Shaping a nanobody against ribosomal protein bL21

A valine on one of the target's strands lies at the heart of this site, met by side chains from every CDR of the starting nanobody. The target is large ribosomal subunit protein bL21 from a Candidatus Kuenenbacteria bacterium.

Target sequence: MSKIAVVRTGGKQYVVKEKDTIKAEKLNLNVGDKLDLEVLMLGEEDGSKVEVGQPVLSTKSKAKVVEQGRAKKIRVVHYKNKTRQHKVYGHRQPFTKLEIESLG

Starting nanobody: QVQLQESGGGLVQPGGSLRLSCIASGRTLDNYFVGWFRQVPGKERTFVSGIFFESGSTYYVNSVKGRFTISRDRAKNTVYLQMNSLKPEDTAVYYCAAVRADSTKIYWGQGTQVTVSS

Folding the sequences together gives this model.
């Protein structure tokens, strides 16, 4: 039986268990740095115990930065009325990969 | 007290679809987290998907992401689980559960059987 949680970071929510990894929006942290994540729901995977926040629980999930990177390149086209010329950029969404160390 | 009734289970072939319903009575689900759990005989029940009923925020375990969609109908006080691209591994009894934000009391339905088989 394992614990499961809903955590929030970067305005997004993730269902996680301990040792899961998630790709979150870029955080200005170094690989190996630790941080707290908000917990919205915490419980046993089998549903024997469940706590739900209002909107967040007082406990925090602990996570560690395991990678800083950029996502697959996407094509961005930007047109403006101003004198600027249109541009096509190779845009790669920056991300921070986090490993969940504890759920709360 | 809230009472939950699941429906919509059945027998389908691999790749098929089913839509489960969890109708709540007794109380509105406005302050509830509603989750779908599933259980294979002889194994522990496991979380599948959930929704915060008021906000509509949805959550999925990785094994069902992209295949299952949880939703709600506030007027009918009902939560749905649309299950697409079903696999034999999805065979289980599916339960809905509701937990109010200021409570540790979990309300369970009786479950509905989903069987995915050739």
């Amino acid at each position: 039986m394992s614990k499961i949680a809903v955590v929030r970071t970067g305005g997004k929510q993730y269902v996680v268990k301990e040792k899961d990894t998630i790709k979150a929006e870029k955080l200005n942290l170094n690989v190996g740095d630790k941080l707290d994540l908000e917990v919205l729901m915490l419980g046993e995977e089998d549903g024997s115990k469940v706590e739900v926040g209002q909107p967040v629980l007082s406990t925090k999930s602990k996570a560690k930065v395991v990678e800083q990177g950029r996502a697959k390149k996407i094509r961005v086209v930007h047109y403006k009325n101003k004198t600027r010329q249109h541009k096509v950029y190779g845009h790669r969404q920056p991300f921070t990969k986090l490993e969940i160390e504890s759920l709360g | 007290q809230v009472q939950l009734q699941e429906s919509g289970g059945g027998l389908v072939q691999p790749g098929g679809s089913l839509r489960l319903s969890c109708i709540a009575s007794g109380r509105t689900l406005d302050n509830y987290f509603v989750g779908w759990f599933r259980q294979v005989p002889g194994k522990e029940r496991t979380f599948v998907s959930g929704i915060f009923f008021e906000s509509g925020s949805t959550y999925y375990v990785n094994s069902v992401k992209g295949r299952f969609t949880i939703s709600r109908d506030r007027a009918k006080n009902t939560v749905y689980l649309q299950m697409n691209s079903l696999k034999p591994e999805d065979t289980a009894v599916y339960y809905c559960a509701a937990v109010r934000a200021d409570s540790t009391k979990i309300y369970w339905g009786q479950g509905t059987q989903v069987t995915v088989s050739s």

All structures and outcomes here are computed, with each change judged from a predicted interface and never measured. Numbering is sequential along each chain, not by an antibody scheme. Mutations are always in the binder, and each candidate is compared with the template, the best design so far.

We begin with p.Tyr59Trp/p.Val99Ala/p.Ala101Leu/p.Asp102Ile. In CDR2, Tyr59 rests on the target's Val6, Gln13 and Val15. In CDR3, Val99 meets the target's Val50 and Val52, while Ala101 and Asp102 touch its Gln54. The candidate ranks far worse and has no reliable placement. Lost packing or added bulk could each be responsible.

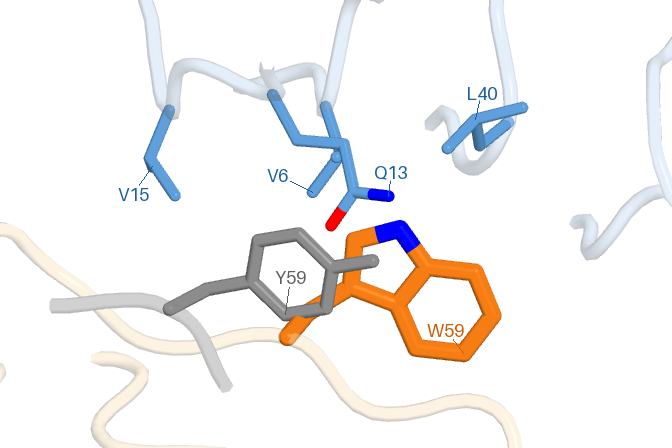
The mutation p.Tyr59Trp near the target's Val6, Gln13 and Val15, with the old side chain gray, the new one orange and target residues blue. In every panel, a dashed line is a polar contact in that particular model; some don't hold up in repeat predictions, and the text doesn't count them.

Next, p.Ala101Leu/p.Ile106Met alters the CDR3 residues lying against the target's Gln54 and its Lys49 and Val50, respectively. It ranks worse. The binding arrangement becomes uncertain, so we cannot tell which longer side chain fits poorly.

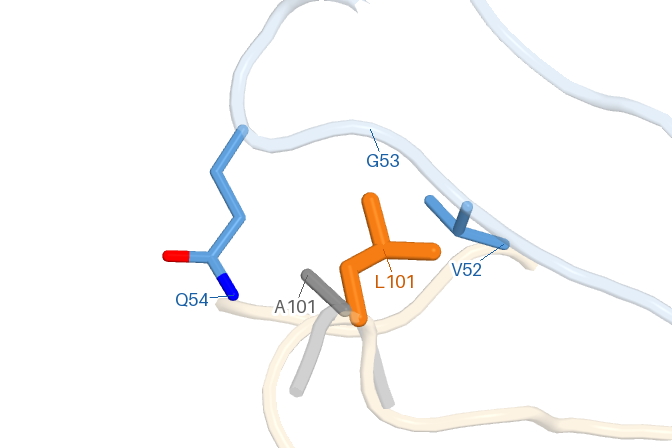
The mutation p.Ala101Leu, laid onto the template's pose, near the target's Val52, Gly53 and Gln54.

On its own, p.Tyr59His replaces the ring covering the target's Val6, Gln13 and Val15. This candidate ranks better and becomes the template. His59 keeps those neighbours and adds a hydrogen bond to Gln13. A smaller ring with polar nitrogens seems to suit a patch where an amide sits among valines.

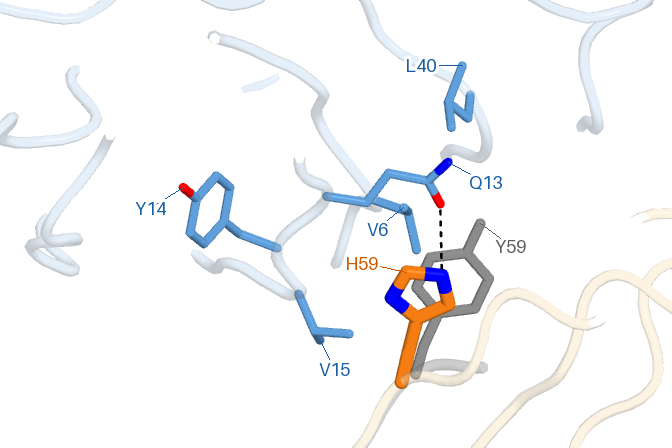
The mutation p.Tyr59His beside the target's Val6, Gln13 and Val15.

With p.Phe52Asn/p.Ala101Thr, we change the CDR2 ring that contacts the target's Val6, Leu40, Met41 and Val52, along with the alanine by its Gln54. The ranking is far worse, and no dependable complex emerges. Asparagine is a poor cover for a hydrophobic patch, though the threonine may contribute.

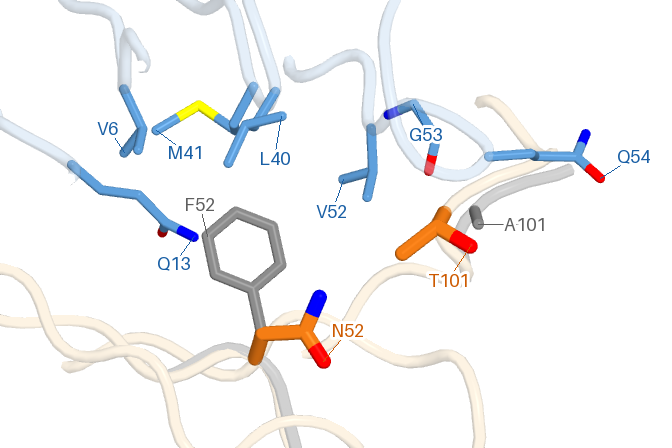
The mutations p.Phe52Asn/p.Ala101Thr, laid onto the template's pose, near the target's Leu40, Val52 and Gln54.

Now consider p.Glu54Arg/p.His59Tyr/p.Asp102Gly/p.Ile106Leu. The binder's Glu54 has no lasting partner, His59 bonds to the target's Gln13, Asp102 grazes its Gln54, and Ile106 meets its Lys49 and Val50. Together they rank worse. Arg54 finds no partner either, Gly102 gains a backbone hydrogen bond with the target's Val52, and Leu106 shifts to its Gly47 and Val50. Both position 59 and the binder's Ser57 lose their bonds to Gln13, which may outweigh the gains.

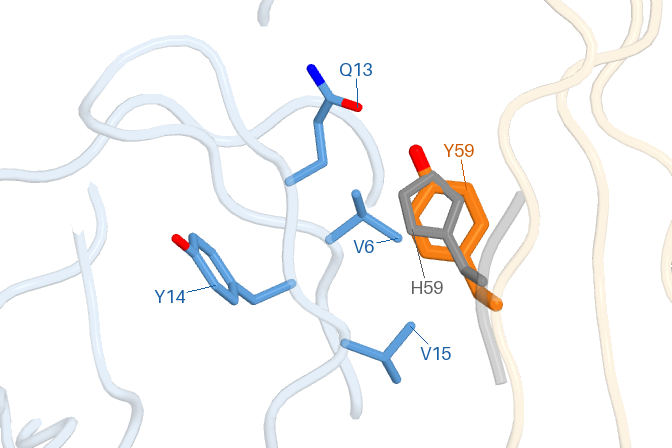
The mutation p.His59Tyr beside the target's Val6, Gln13 and Val15.

The mutation p.Ser103Met lengthens a CDR3 residue that only brushes the target's Val50. It ranks far worse, leaving the binder's position unresolved. So slight a contact does not explain this, but the loop may need a small residue here.

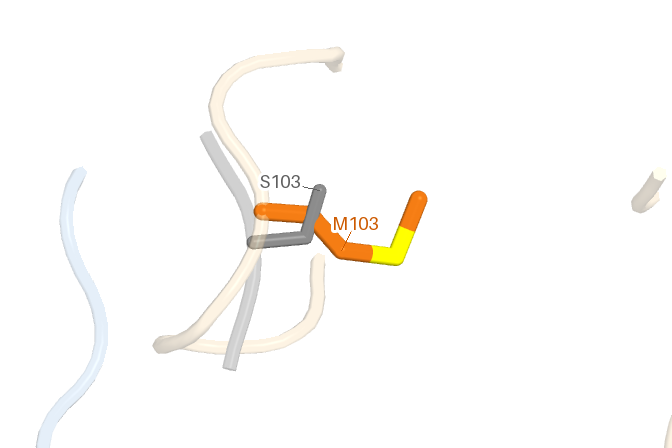
The mutation p.Ser103Met, laid onto the template's pose, with no target residue close enough to draw.

In CDR2, p.Ser57Tyr replaces a serine hydrogen-bonded to the target's Gln13. Far worse is how this candidate ranks. No trustworthy arrangement is predicted, perhaps because the ring gives up that bond without finding a fit among its present neighbours.

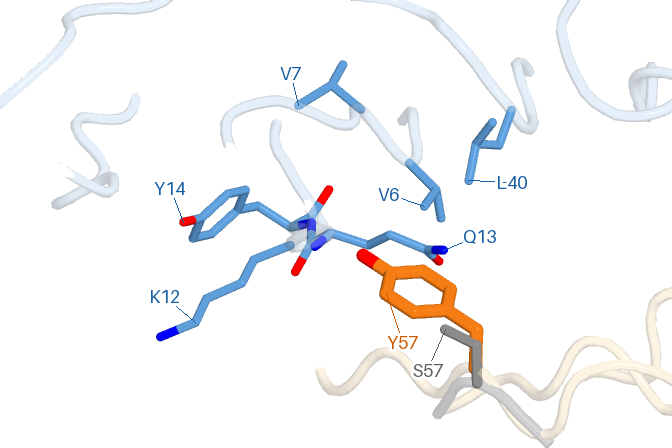
The mutation p.Ser57Tyr, laid onto the template's pose, near the target's Lys12, Gln13 and Tyr14.

The pair p.Asp102Gly/p.Ser103Gly removes side chains that skim the target's Gln54 and Val50, respectively. It ranks better, and both glycines are carried forward. Gly102 forms a backbone hydrogen bond with the target's Val52, and Gly103 lies lightly along its Val50, Glu51 and Val52. Ala101 loosens from Gln54, while framework Arg45 settles against the target's Asp46. Glycine probably lets CDR3 bring its main chain up to the target's strand.

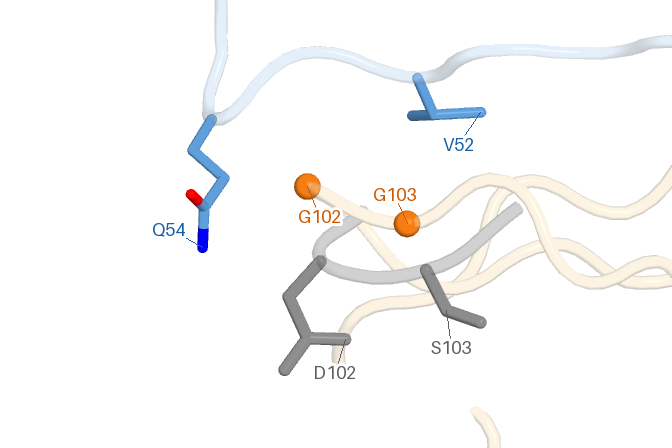
The mutations p.Asp102Gly/p.Ser103Gly near the target's Val52 and Gln54.

On this template, p.Ser57Tyr again replaces the serine bonded to the target's Gln13. It ranks far worse here too. Tyr57 leans on Gln13 without the hydrogen bond, and a new backbone bond from Ala101 to the target's Gln54 evidently does not compensate.

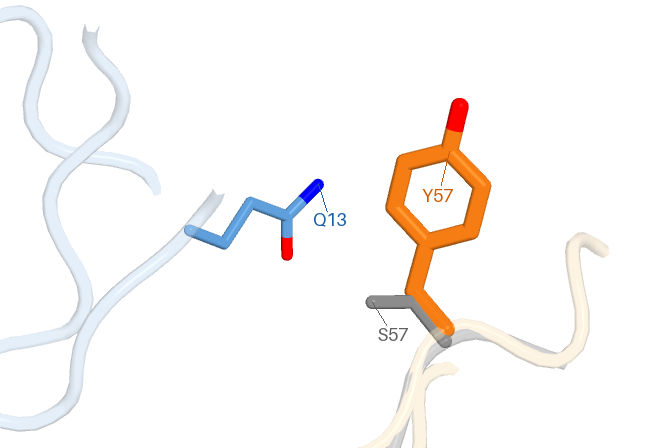
The mutation p.Ser57Tyr beside the target's Gln13.

In p.Phe52Gln/p.Ala101Phe, the outgoing phenylalanine now rests on the target's Val6 and Leu40, and the alanine sits loosely by its Val52, Gly53 and Gln54. The result ranks far worse, with no settled placement. Glutamine likely covers the hydrophobic patch badly, and the new ring may crowd CDR3.

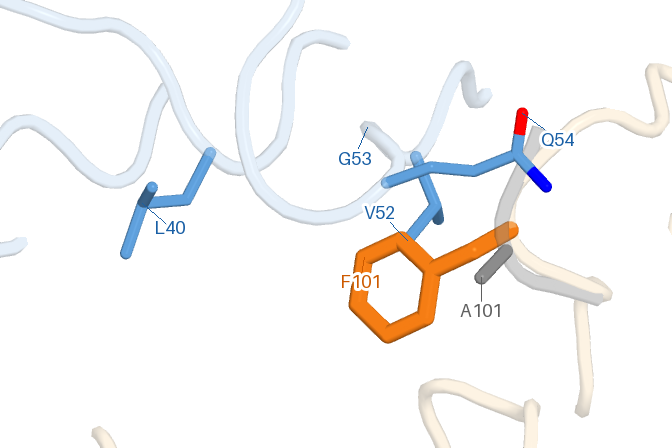
The mutation p.Ala101Phe, laid onto the template's pose, near the target's Val52, Gly53 and Gln54.

The candidate p.Ala101Gly/p.Gly103Asp/p.Thr104Ser/p.Ile106Val reworks CDR3. Ala101 and Gly103 lightly trace the target from Val50 to Gln54, Thr104 presses on its Glu51, and Ile106 on its Lys49 and Val50. This ranks far worse. Gly101 makes a backbone bond to Gln54, but Ser104 only grazes Glu51 and Val106 loses Lys49. Thinner packing may be the cause, as may the negative charge of Asp103 near Glu51.

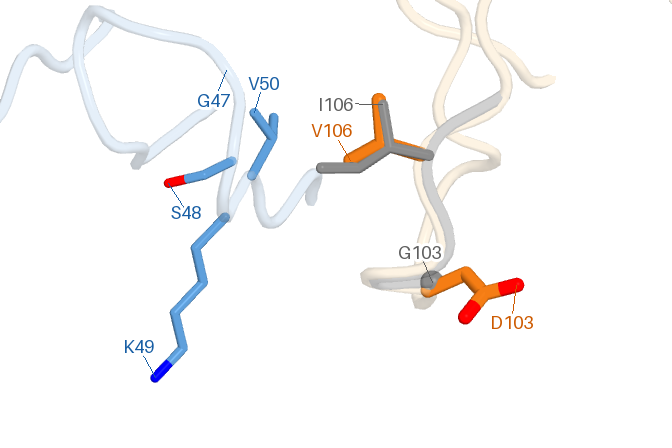
The mutations p.Ile106Val/p.Gly103Asp near the target's Ser48, Lys49 and Val50.

Turn to p.Phe33Tyr/p.Phe52Trp/p.Val99Phe/p.Arg100Val. Phe33 in CDR1 contacts the target's Met41 and Val52, Phe52 its Val6 and Leu40, and Val99 its Val50 and Val52, while Arg100 just reaches Val52. The combination ranks far worse and cannot be placed with confidence. Enlarging several central side chains at once may overfill the interface.

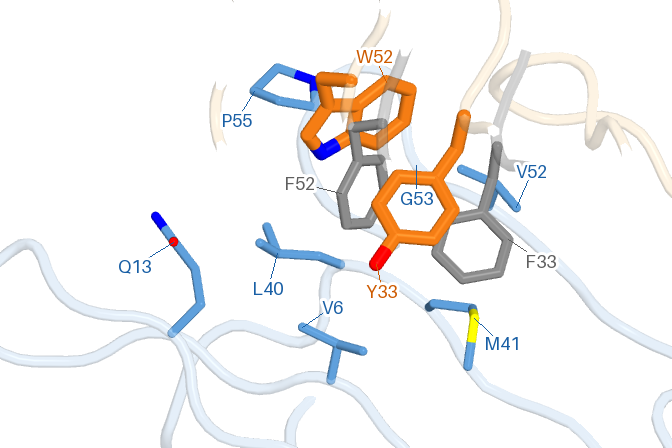
The mutations p.Phe52Trp/p.Phe33Tyr near the target's Leu40, Met41 and Val52.

The mutations p.Phe52Met/p.Arg100Glu replace the ring on the target's Val6 and Leu40 and the arginine at the edge of its Val52. Again the ranking is far worse. Glu100 remains marginal, and Met52 holds no lasting contact. Hydrophobicity alone may be insufficient at position 52, although the charge reversal could also matter.

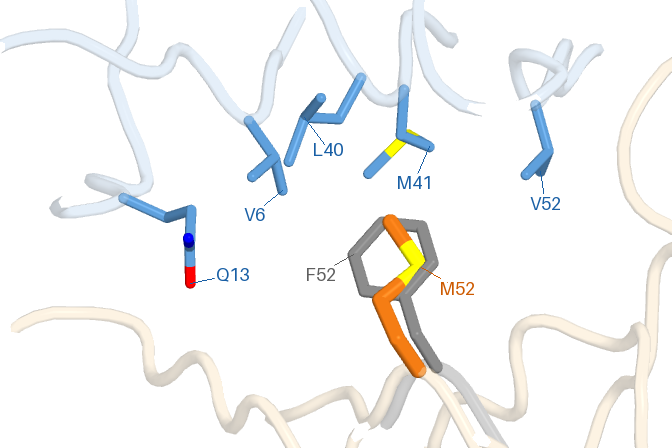
The mutation p.Phe52Met near the target's Val6, Leu40 and Met41.

With p.Phe33Arg/p.Phe52Arg/p.Ala101Leu/p.Ile106Asp, we replace both rings over the target's Val6, Leu40, Met41 and Val52, the alanine near its Gln54, and the isoleucine on its Lys49 and Val50. The candidate ranks far worse, without a credible complex. Burying charges against a largely hydrophobic surface is probably costly.

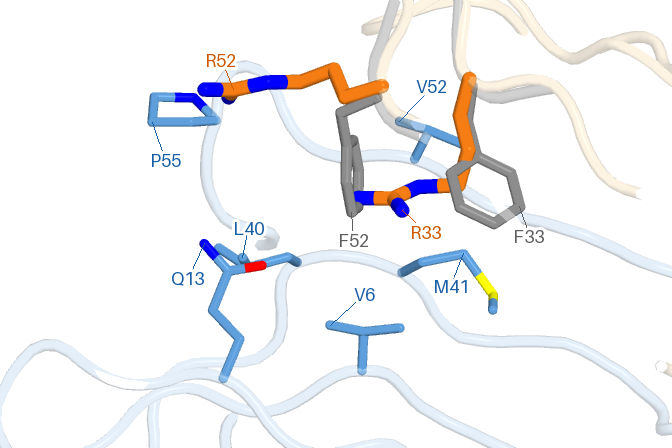
The mutations p.Phe52Arg/p.Phe33Arg, laid onto the template's pose, near the target's Leu40, Met41 and Val52.

Another pairing, p.Phe52Gln/p.Ala101Ser, changes the ring on the target's Val6 and Leu40 and the alanine near its Gln54. It ranks far worse, and the placement is again doubtful. Since serine adds little bulk, suspicion falls mainly on the missing phenylalanine.

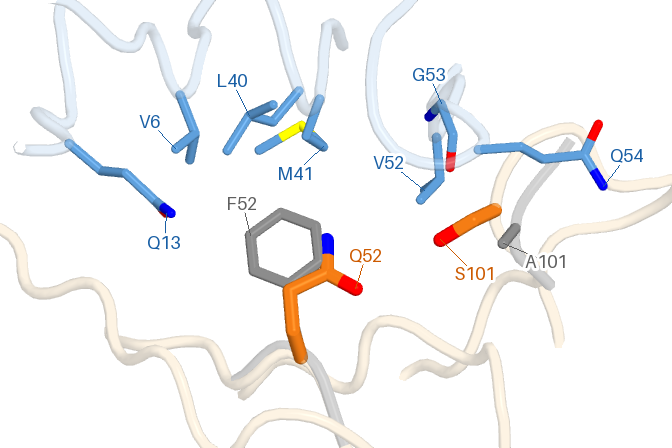
The mutations p.Phe52Gln/p.Ala101Ser, laid onto the template's pose, near the target's Val6, Leu40 and Gln54.

The mutation p.Thr58His changes a CDR2 residue with no persistent target contact. It ranks worse. His58 makes none either, but the binder's Phe52 leaves the target's Val6 as framework Phe47 reaches its Val15, suggesting an indirect shift in fit.

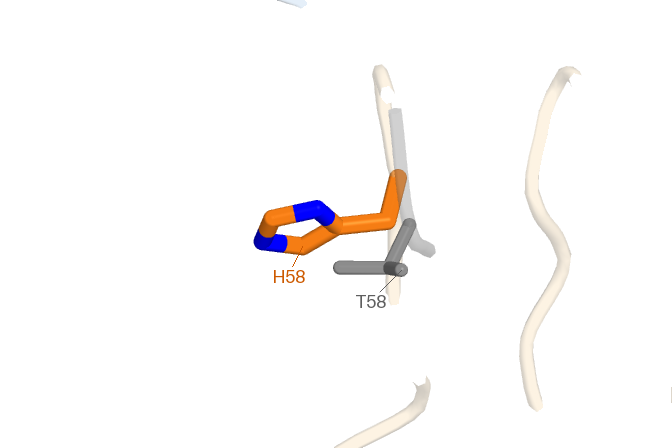
The mutation p.Thr58His, with no target residue close enough to draw.

Now take p.Ser55Leu/p.Ser57Tyr/p.Thr58His/p.His59Met, all in CDR2. Ser55 and Thr58 have no steady partners, Ser57 and His59 bond to the target's Gln13, and His59 also covers its Val6 and Val15. This candidate ranks far better and becomes the template.

Leu55 meets the target's Pro55. Tyr57 lies against its Arg8, Gln13 and Pro55 and hydrogen-bonds to Arg8. His58 makes a backbone bond to Gln13, and Met59 keeps the packing of the old histidine. The binder's Phe52 trades Val6 for the target's Val52 and Pro55. Tyr57 and His58 each ranked worse alone, so the mutations appear to cooperate, perhaps because flexible methionine lets the loop reseat.

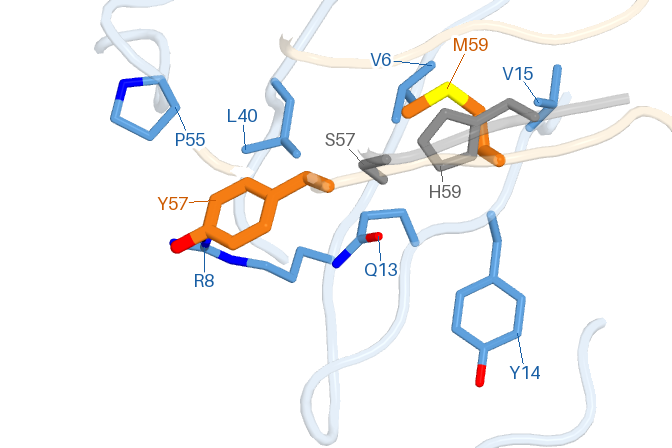
The mutations p.His59Met/p.Ser57Tyr near the target's Arg8, Gln13, Val15 and Pro55.

With p.Met59Tyr, the starting residue replaces the methionine on the target's Val6, Gln13 and Val15. The ranking is far worse. Tyr59 keeps those neighbours, yet Tyr57 stops packing against the target's Arg8, His58 loses its bond to Gln13, and Gly102 loses one to the target's Gly53. The large, rigid ring probably keeps nearby residues from seating closely.

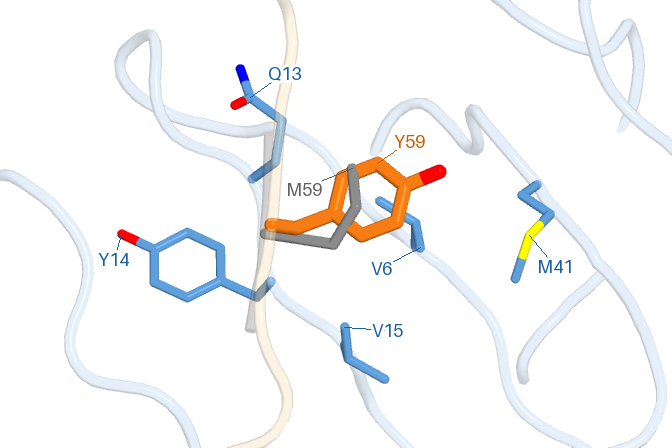
The mutation p.Met59Tyr beside the target's Val6, Gln13 and Val15.

The best design therefore carries p.Ser55Leu/p.Ser57Tyr/p.Thr58His/p.Tyr59Met/p.Asp102Gly/p.Ser103Gly. It ranks far better than the start and has a confidently predicted interface, though real binding is unknown.

Final nanobody: QVQLQESGGGLVQPGGSLRLSCIASGRTLDNYFVGWFRQVPGKERTFVSGIFFELGYHMYVNSVKGRFTISRDRAKNTVYLQMNSLKPEDTAVYYCAAVRAGGTKIYWGQGTQVTVSS

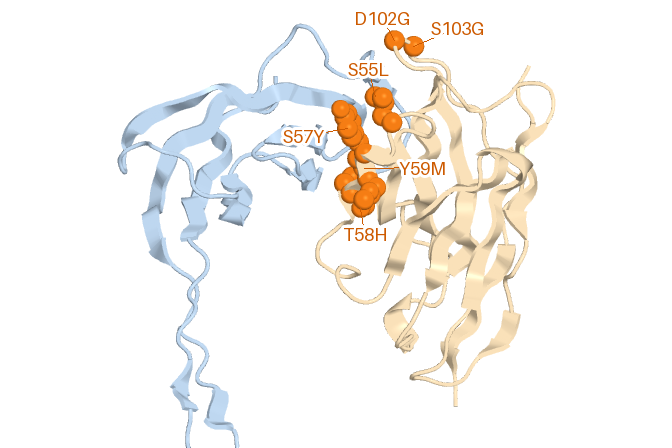
The final complex, with the target pale blue, the binder pale orange and side chains that differ from the start as orange spheres.

The predictions favor a hydrophobic centre, with binder Phe33, Phe52 and Val99 covering the target's Leu40, Met41, Val50 and Val52. Every candidate replacing Phe52 ranks far worse, though none changes it alone. The unmutated framework adds contacts from the target's Glu45 to Gly47.

In CDR2, the predictions favor methionine or histidine over tyrosine at 59, facing the target's Val6, Gln13 and Val15, and a hydrogen bond to Gln13. Tyrosine at 57, reaching the target's Arg8 and Pro55, is favored only alongside Leu55, His58 and Met59. In CDR3, they favor glycines at 102 and 103 for backbone bonding with the target's Val52 and Gly53, with Thr104 and Ile106 retained along its Glu51 and Val50. They argue against polar or charged residues in the hydrophobic centre, bulk at 101 and 103, and assuming that a mutation behaves alike among different neighbours.